Changing a minibinder against the polyisoprenoid-binding protein YceI

The target is YceI from Oxalobacteraceae: MTFNLYGAAALALLLPLAAGAQTPLDMQKSSIVAGFKQMGVPLDGKFQKYALDMQFDPAKPEQARVRLEVDVNSFDIGDESYNREVRSKTWFNAAAFPKAVFVSSAVRQTAPGRFTVQGQLTIKGKTAEVVIPVQLSQAGKASVFDASLPIKRLQFNIGEQEWKDTSLVADEVTLKLRLVTAPK

The starting binder is: SIKEKIKKTIKRLERMFLVKEMLMRSLEKLIKKGKEKEAEEVEEAIEKVEEMIEEAEAKLQALIEEYKKQ

All structures and outcomes here are model predictions, and none has been tested experimentally.

Problem: What do R15S, V19H and L23Q, all in the binder's first helix, do to the starting design?

Solution: They are predicted to weaken binding greatly. Originally, Arg15 hydrogen-bonds to target Gln161, Val19 rests on target Gln38 and Trp163, and Leu23 covers target Met39 and Val41. The candidate has no reliable bound position, perhaps because polar replacements suit these largely greasy surfaces poorly.

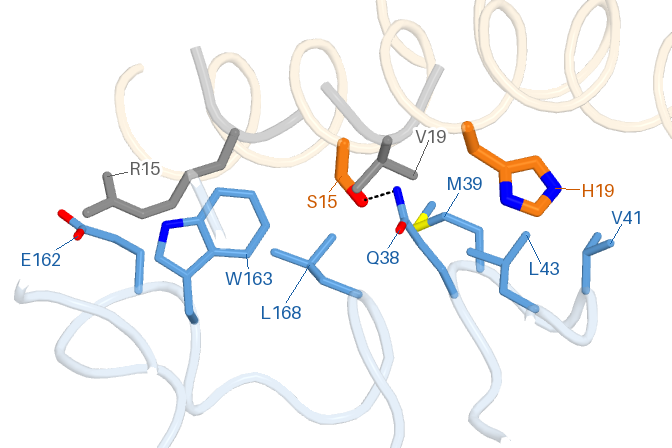
V19H and R15S near target Gln38, Glu162 and Trp163, with old side chains gray, new ones orange and target residues blue. Only one of the repeated predictions is pictured each time, with dashes for its possible hydrogen bonds; the text counts only contacts that most of the models share.

Problem: How does the starting design fare with K8E, L18R and, in the second helix, V42L?

Solution: It is predicted to bind worse. Arg18 trades leucine's packing on target Ser81 and Glu85 for a salt bridge to Glu85. Glu8 makes no lasting contact, Leu42 only grazes target Val41, and the binder shifts, losing hydrogen bonds to target Gln38 and Gln161.

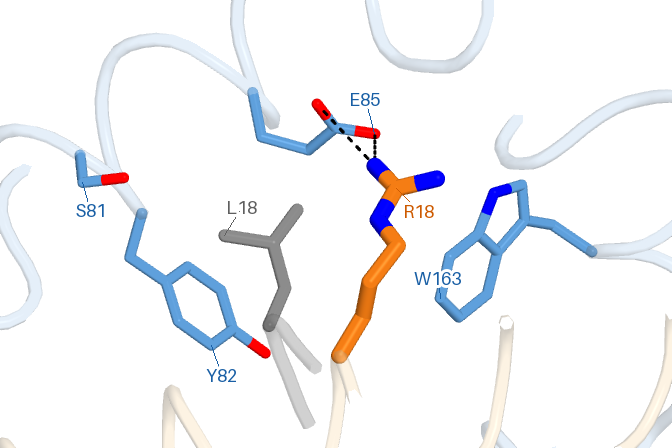
L18R beside target Ser81, Tyr82, Glu85 and Trp163.

Problem: What about K11R alone, in the first helix?

Solution: This change is predicted to strengthen binding. Lys11 only brushes target Gln161, whereas Arg11 lies against target Glu162 and forms a salt bridge, probably helped by its broad charged tip. This becomes the best design so far.

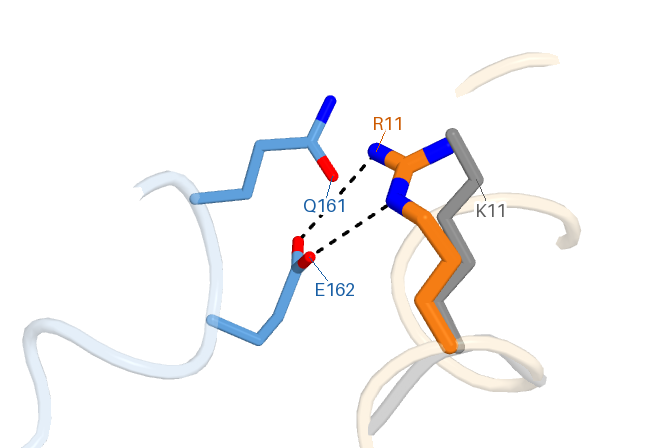
K11R beside target Gln161 and Glu162.

Problem: Does M22L, further along that helix, make a difference?

Solution: Predicted binding is about the same. Leu22 keeps methionine's contacts with target Leu43 and Tyr82 and exchanges target Asp79 for Ile77. One hydrophobic side chain seems to substitute for the other, and Met22 stays.

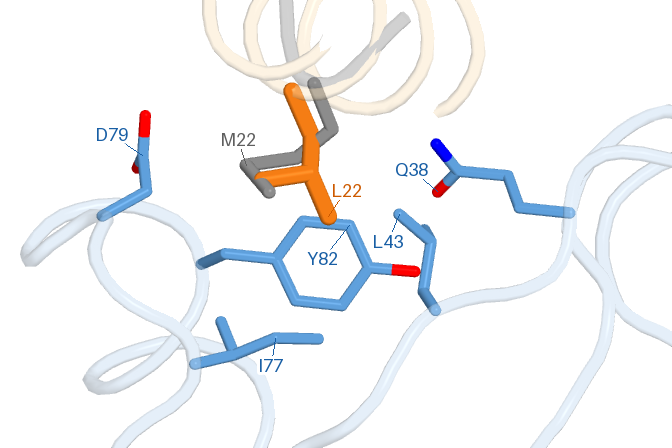
M22L among target Leu43, Ile77, Asp79 and Tyr82.

Problem: What happens with R11K and V42K?

Solution: The pair is predicted to weaken binding. The binder shifts, and Lys11 still manages a salt bridge to target Glu162. Lys42, however, loses valine's packing on target Val41, a poor partner for a charge, which may contribute.

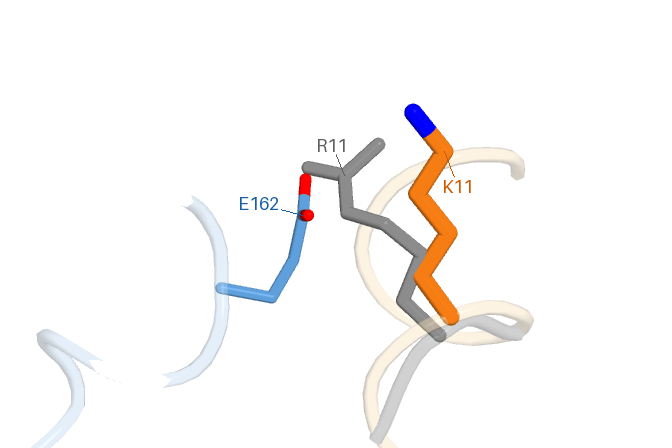
R11K near target Glu162, with the old binder laid onto the new pose.

Problem: And if R11K comes with R15K?

Solution: Predicted binding hardly changes. Lys11 gives up the salt bridge to target Glu162. Lys15 loses the hydrogen bond to target Gln161 but stays on Trp163 and pairs with target Glu85, possibly compensating. Both arginines remain.

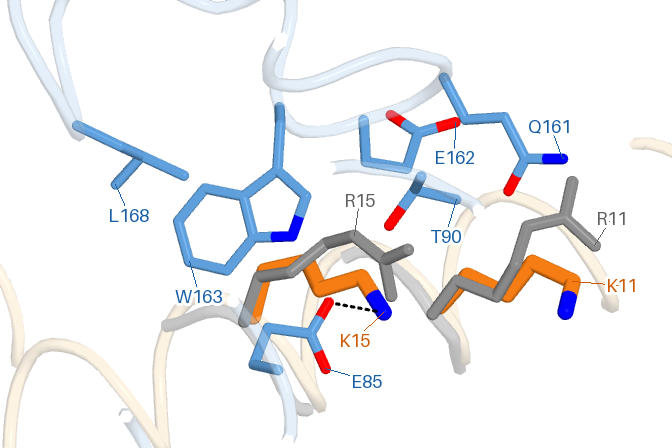
R15K and R11K near target Glu85, Gln161, Glu162 and Trp163.

Problem: How do R15H and M22R fare together?

Solution: The candidate is predicted to bind worse. His15 keeps its packing on target Glu162 and Trp163 but lacks the hydrogen bond to Gln161. Arg22 retains methionine's neighbors, placing a charge by hydrophobic target Leu43. Either could be costly.

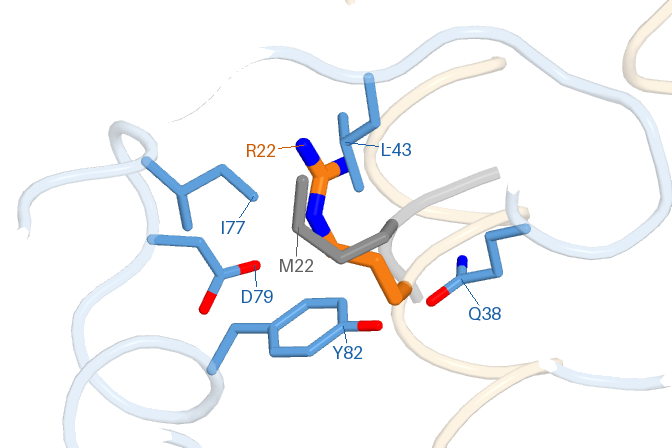
M22R among target Gln38, Leu43, Asp79 and Tyr82.

Problem: What follows from R12H and M22Q, both in the first helix?

Solution: They leave predicted binding essentially unchanged. His12 replaces a salt bridge to target Asp165 with a hydrogen bond. Gln22 still packs on target Leu43 and Tyr82 and hydrogen-bonds to target Gln38, so a neutral polar group seems tolerable. Neither change is kept.

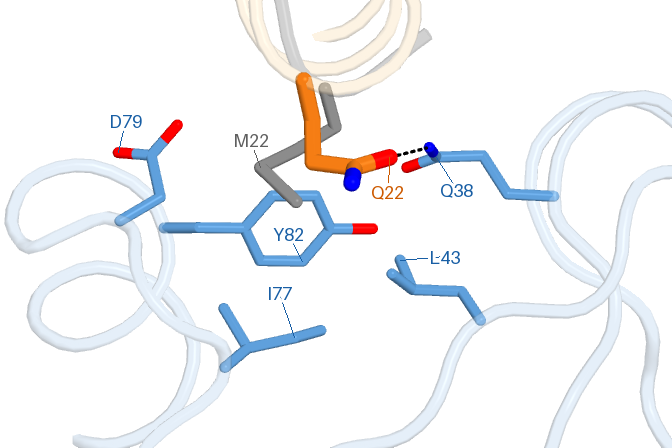
M22Q beside target Gln38, Leu43 and Tyr82.

Problem: What do R11L, R25Y and the second-helix change V49D do?

Solution: Binding is predicted to stay about level. Salt bridges from positions 11 and 25 to target Glu162 and Asp79 vanish, while Asp49 packs on target Met39. Binder Arg12 switches from target Asp165 to Glu162, but the contacts do not fully explain the tolerance. The candidate is set aside.

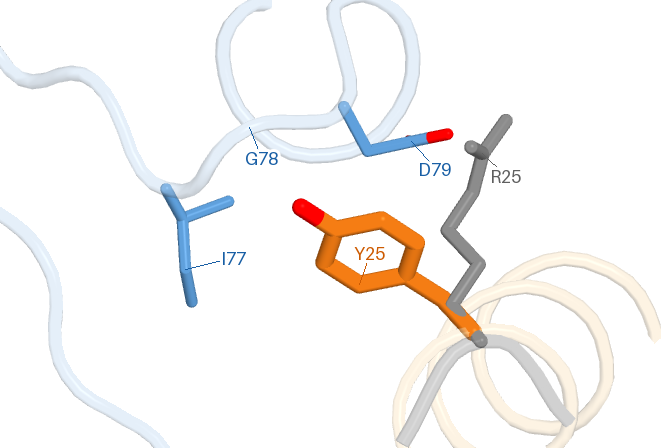
R25Y near target Ile77, Gly78 and Asp79.

Problem: What is the effect of M22F with M52K, in the second helix?

Solution: Together they are predicted to strengthen binding. Phe22 presents a rigid ring to methionine's former partners, target Leu43, Asp79 and Tyr82. Lys52 keeps the packing on target Met39 and adds a hydrogen bond to target Ser167. The credit cannot be divided, and both join the best design so far.

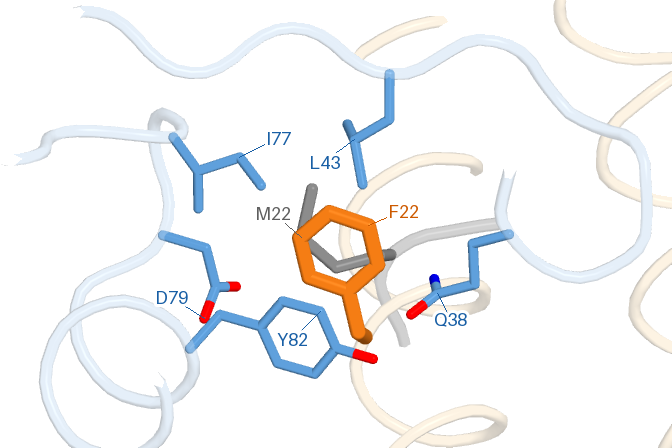
M22F among target Leu43, Asp79 and Tyr82.

Problem: How does that design respond to R11Q and L18F?

Solution: It is predicted to bind better. Gln11 loses the salt bridge to target Glu162, while Phe18 adds target Ser81 to leucine's contacts with Tyr82, Glu85 and Trp163. A ring beside two target aromatics plausibly outweighs the loss, though neither change is tried alone. Both carry forward.

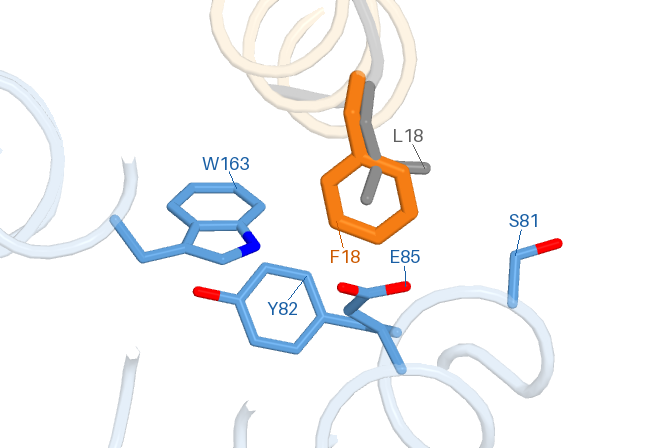
L18F against target Ser81, Tyr82, Glu85 and Trp163.

Problem: What comes of Q11Y and V42Y?

Solution: Little changes in predicted binding. Tyr11, like glutamine, only skims target Glu162, and Tyr42, like valine, rests on target Val41. The rings find no new partners and are not kept.

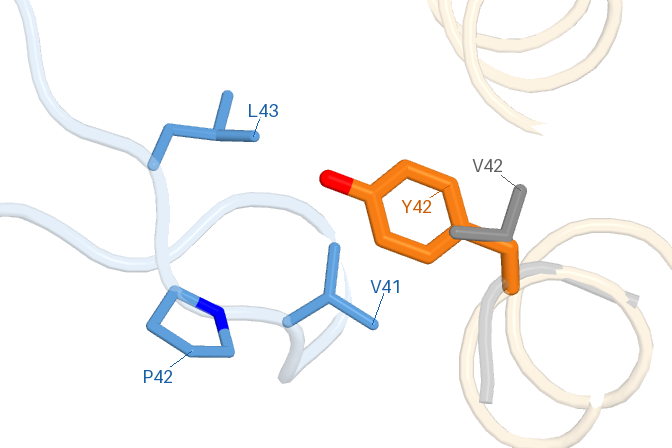
V42Y near target Val41, Pro42 and Leu43.

Problem: What about R12L, R15Q and F22W?

Solution: This candidate is predicted to bind far worse. It sits differently, without the arginines' links to target Asp165 and Gln161. Leu12 moves onto target Trp163 and Leu168, Gln15 hydrogen-bonds to target Gln38, and Trp22 loses target Tyr82. Removing two positive charges beside acidic residues, or adding bulk, may be responsible.

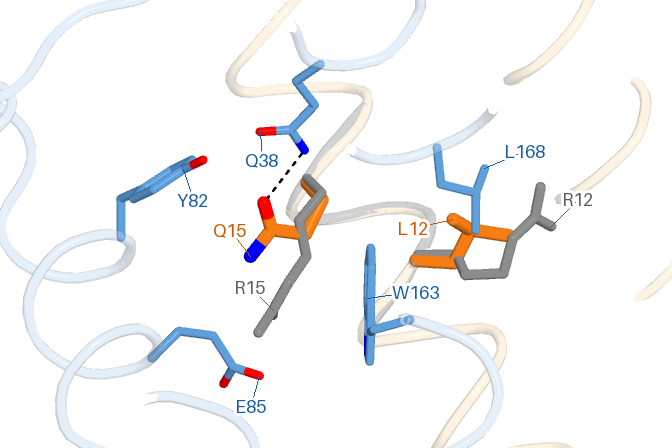
R15Q and R12L near target Gln38, Trp163 and Leu168, with the old binder laid onto the new pose.

Problem: How do F22Y and the second-helix change K48P play out?

Solution: They are predicted to weaken binding sharply. Tyr22 keeps phenylalanine's contacts with target Leu43, Asp79 and Tyr82, and Lys48 had only a glancing contact with target Met39 to lose. Proline may disrupt the helix, although a cost from tyrosine's hydroxyl cannot be excluded.

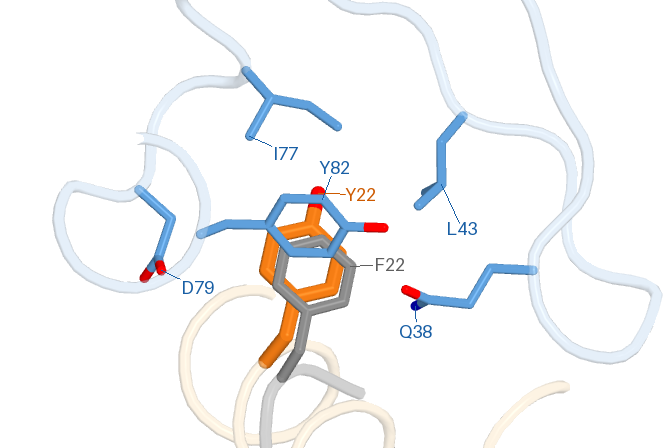
F22Y among target Leu43, Asp79 and Tyr82.

Problem: What happens with Q11R, R12Y and R25N?

Solution: The candidate is predicted to bind worse. Arg11 regains its salt bridge to target Glu162, but Tyr12 and Asn25 lose those to target Asp165 and Asp79. Binder Lys29 also releases the backbone of target Gly78. The trade seems unfavorable here, though similar losses were tolerated earlier.

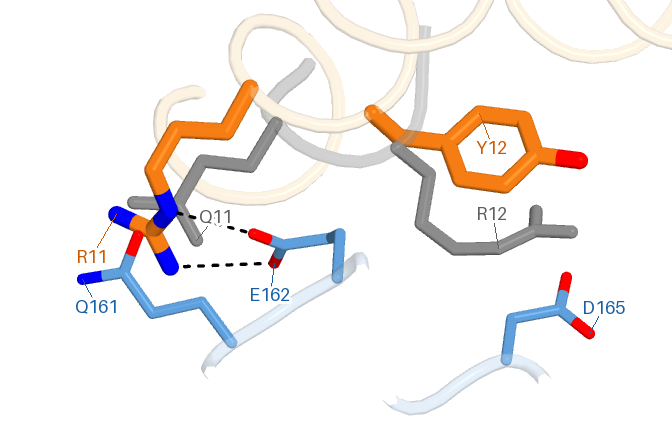
R12Y and Q11R near target Gln161, Glu162 and Asp165.

Problem: What do M16L and L23Y in the first helix do with A45F in the second?

Solution: They are predicted to weaken binding severely. Leu16 keeps target Leu168 and adds Met39. Tyr23 and Phe45 both leave target Met39 for Val41, with Tyr23 hydrogen-bonding to target Gln38. Binder Val42 loses its packing and Lys52 its hydrogen bond, suggesting that the two rings crowd the site.

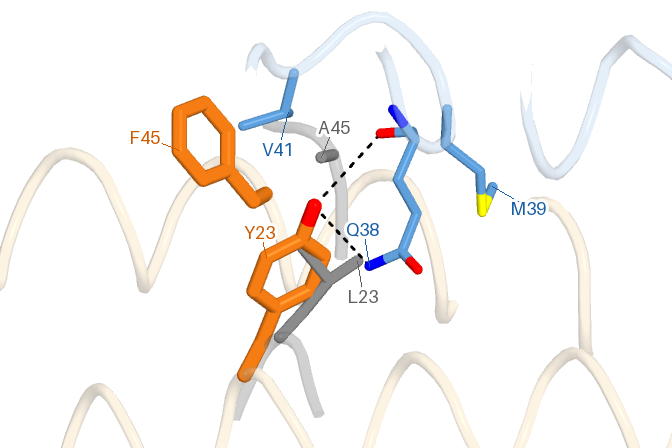
L23Y and A45F near target Gln38, Met39 and Val41.

Problem: How do E41D and K52F, both in the second helix, fare?

Solution: The pair is predicted to bind worse. Binder position 41 only brushes target Val41 either way. Phe52 packs on target Met39 and Ser167 but cannot make lysine's hydrogen bond, the likelier cause.

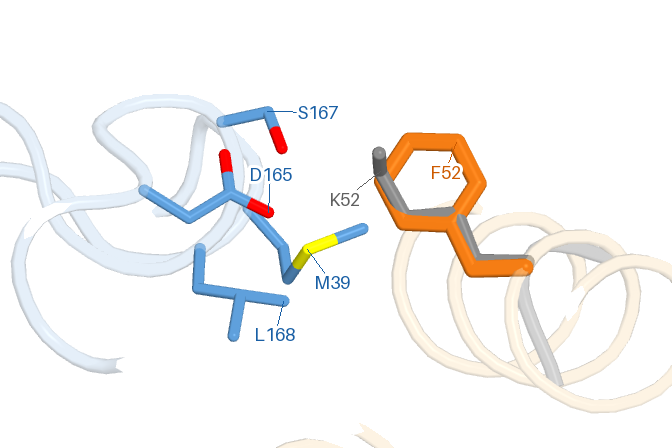
K52F near target Met39, Asp165, Ser167 and Leu168.

Problem: What results from Q11R, L23F and A45G?

Solution: The combination is predicted to strengthen binding. Arg11 restores the salt bridge to target Glu162. Phe23 spans target Gln38, Met39 and Val41, where leucine covers only Met39. Gly45 gives up alanine's packing on Met39, perhaps making room for the ring. All three are kept, with their separate shares unknown.

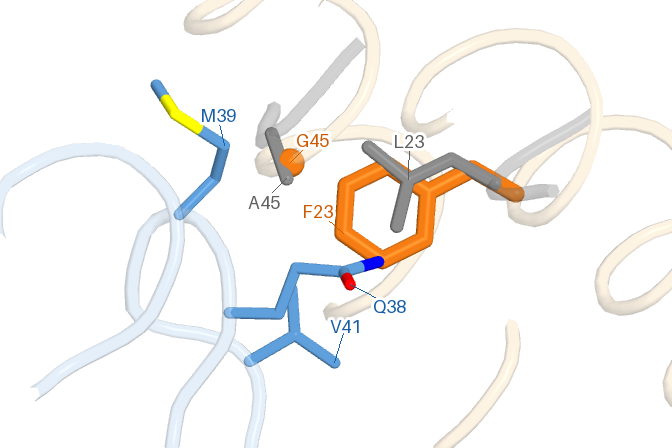
L23F and A45G beside target Gln38, Met39 and Val41.

That candidate is the overall best, predicted with a confident interface to bind far better than the start. It carries K11R, L18F, M22F, L23F, A45G and M52K: SIKEKIKKTIRRLERMFFVKEFFMRSLEKLIKKGKEKEAEEVEEGIEKVEEKIEEAEAKLQALIEEYKKQ

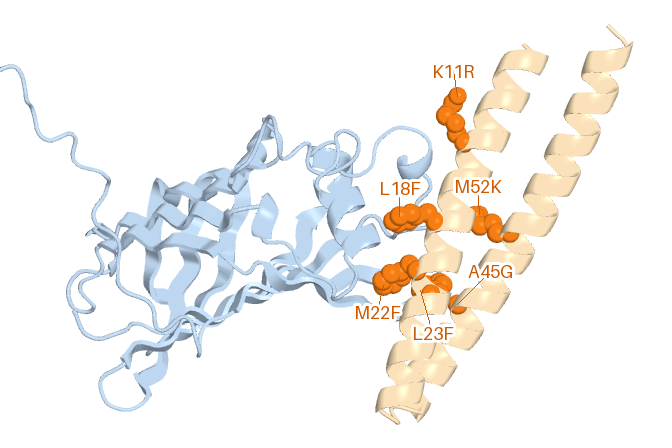
The final complex, with the target pale blue, the binder pale orange and changed side chains as orange spheres.

For this target, the predictions favor a hydrophobic core on the binder's first helix: Phe18 against target Tyr82 and Trp163, Val19 against Gln38 and Trp163, Phe22 against Leu43, Ile77 and Tyr82, and Phe23 against Met39 and Val41.

Around that core they favor long, positive side chains. Binder Arg11 and Arg12 meet target Glu162, Arg15 meets Gln161 and Trp163, and Arg25 pairs with Asp79, though these individual contacts can sometimes be traded. From the second helix, Lys52 reaches target Asp165 and Ser167.

The things to avoid, all inferred from combined changes, are charges at binder positions 18, 22 and 42, polar residues at both 19 and 23, losing both positive charges at 12 and 15, bulk at 45 beside a ring at 23, and proline within the second helix.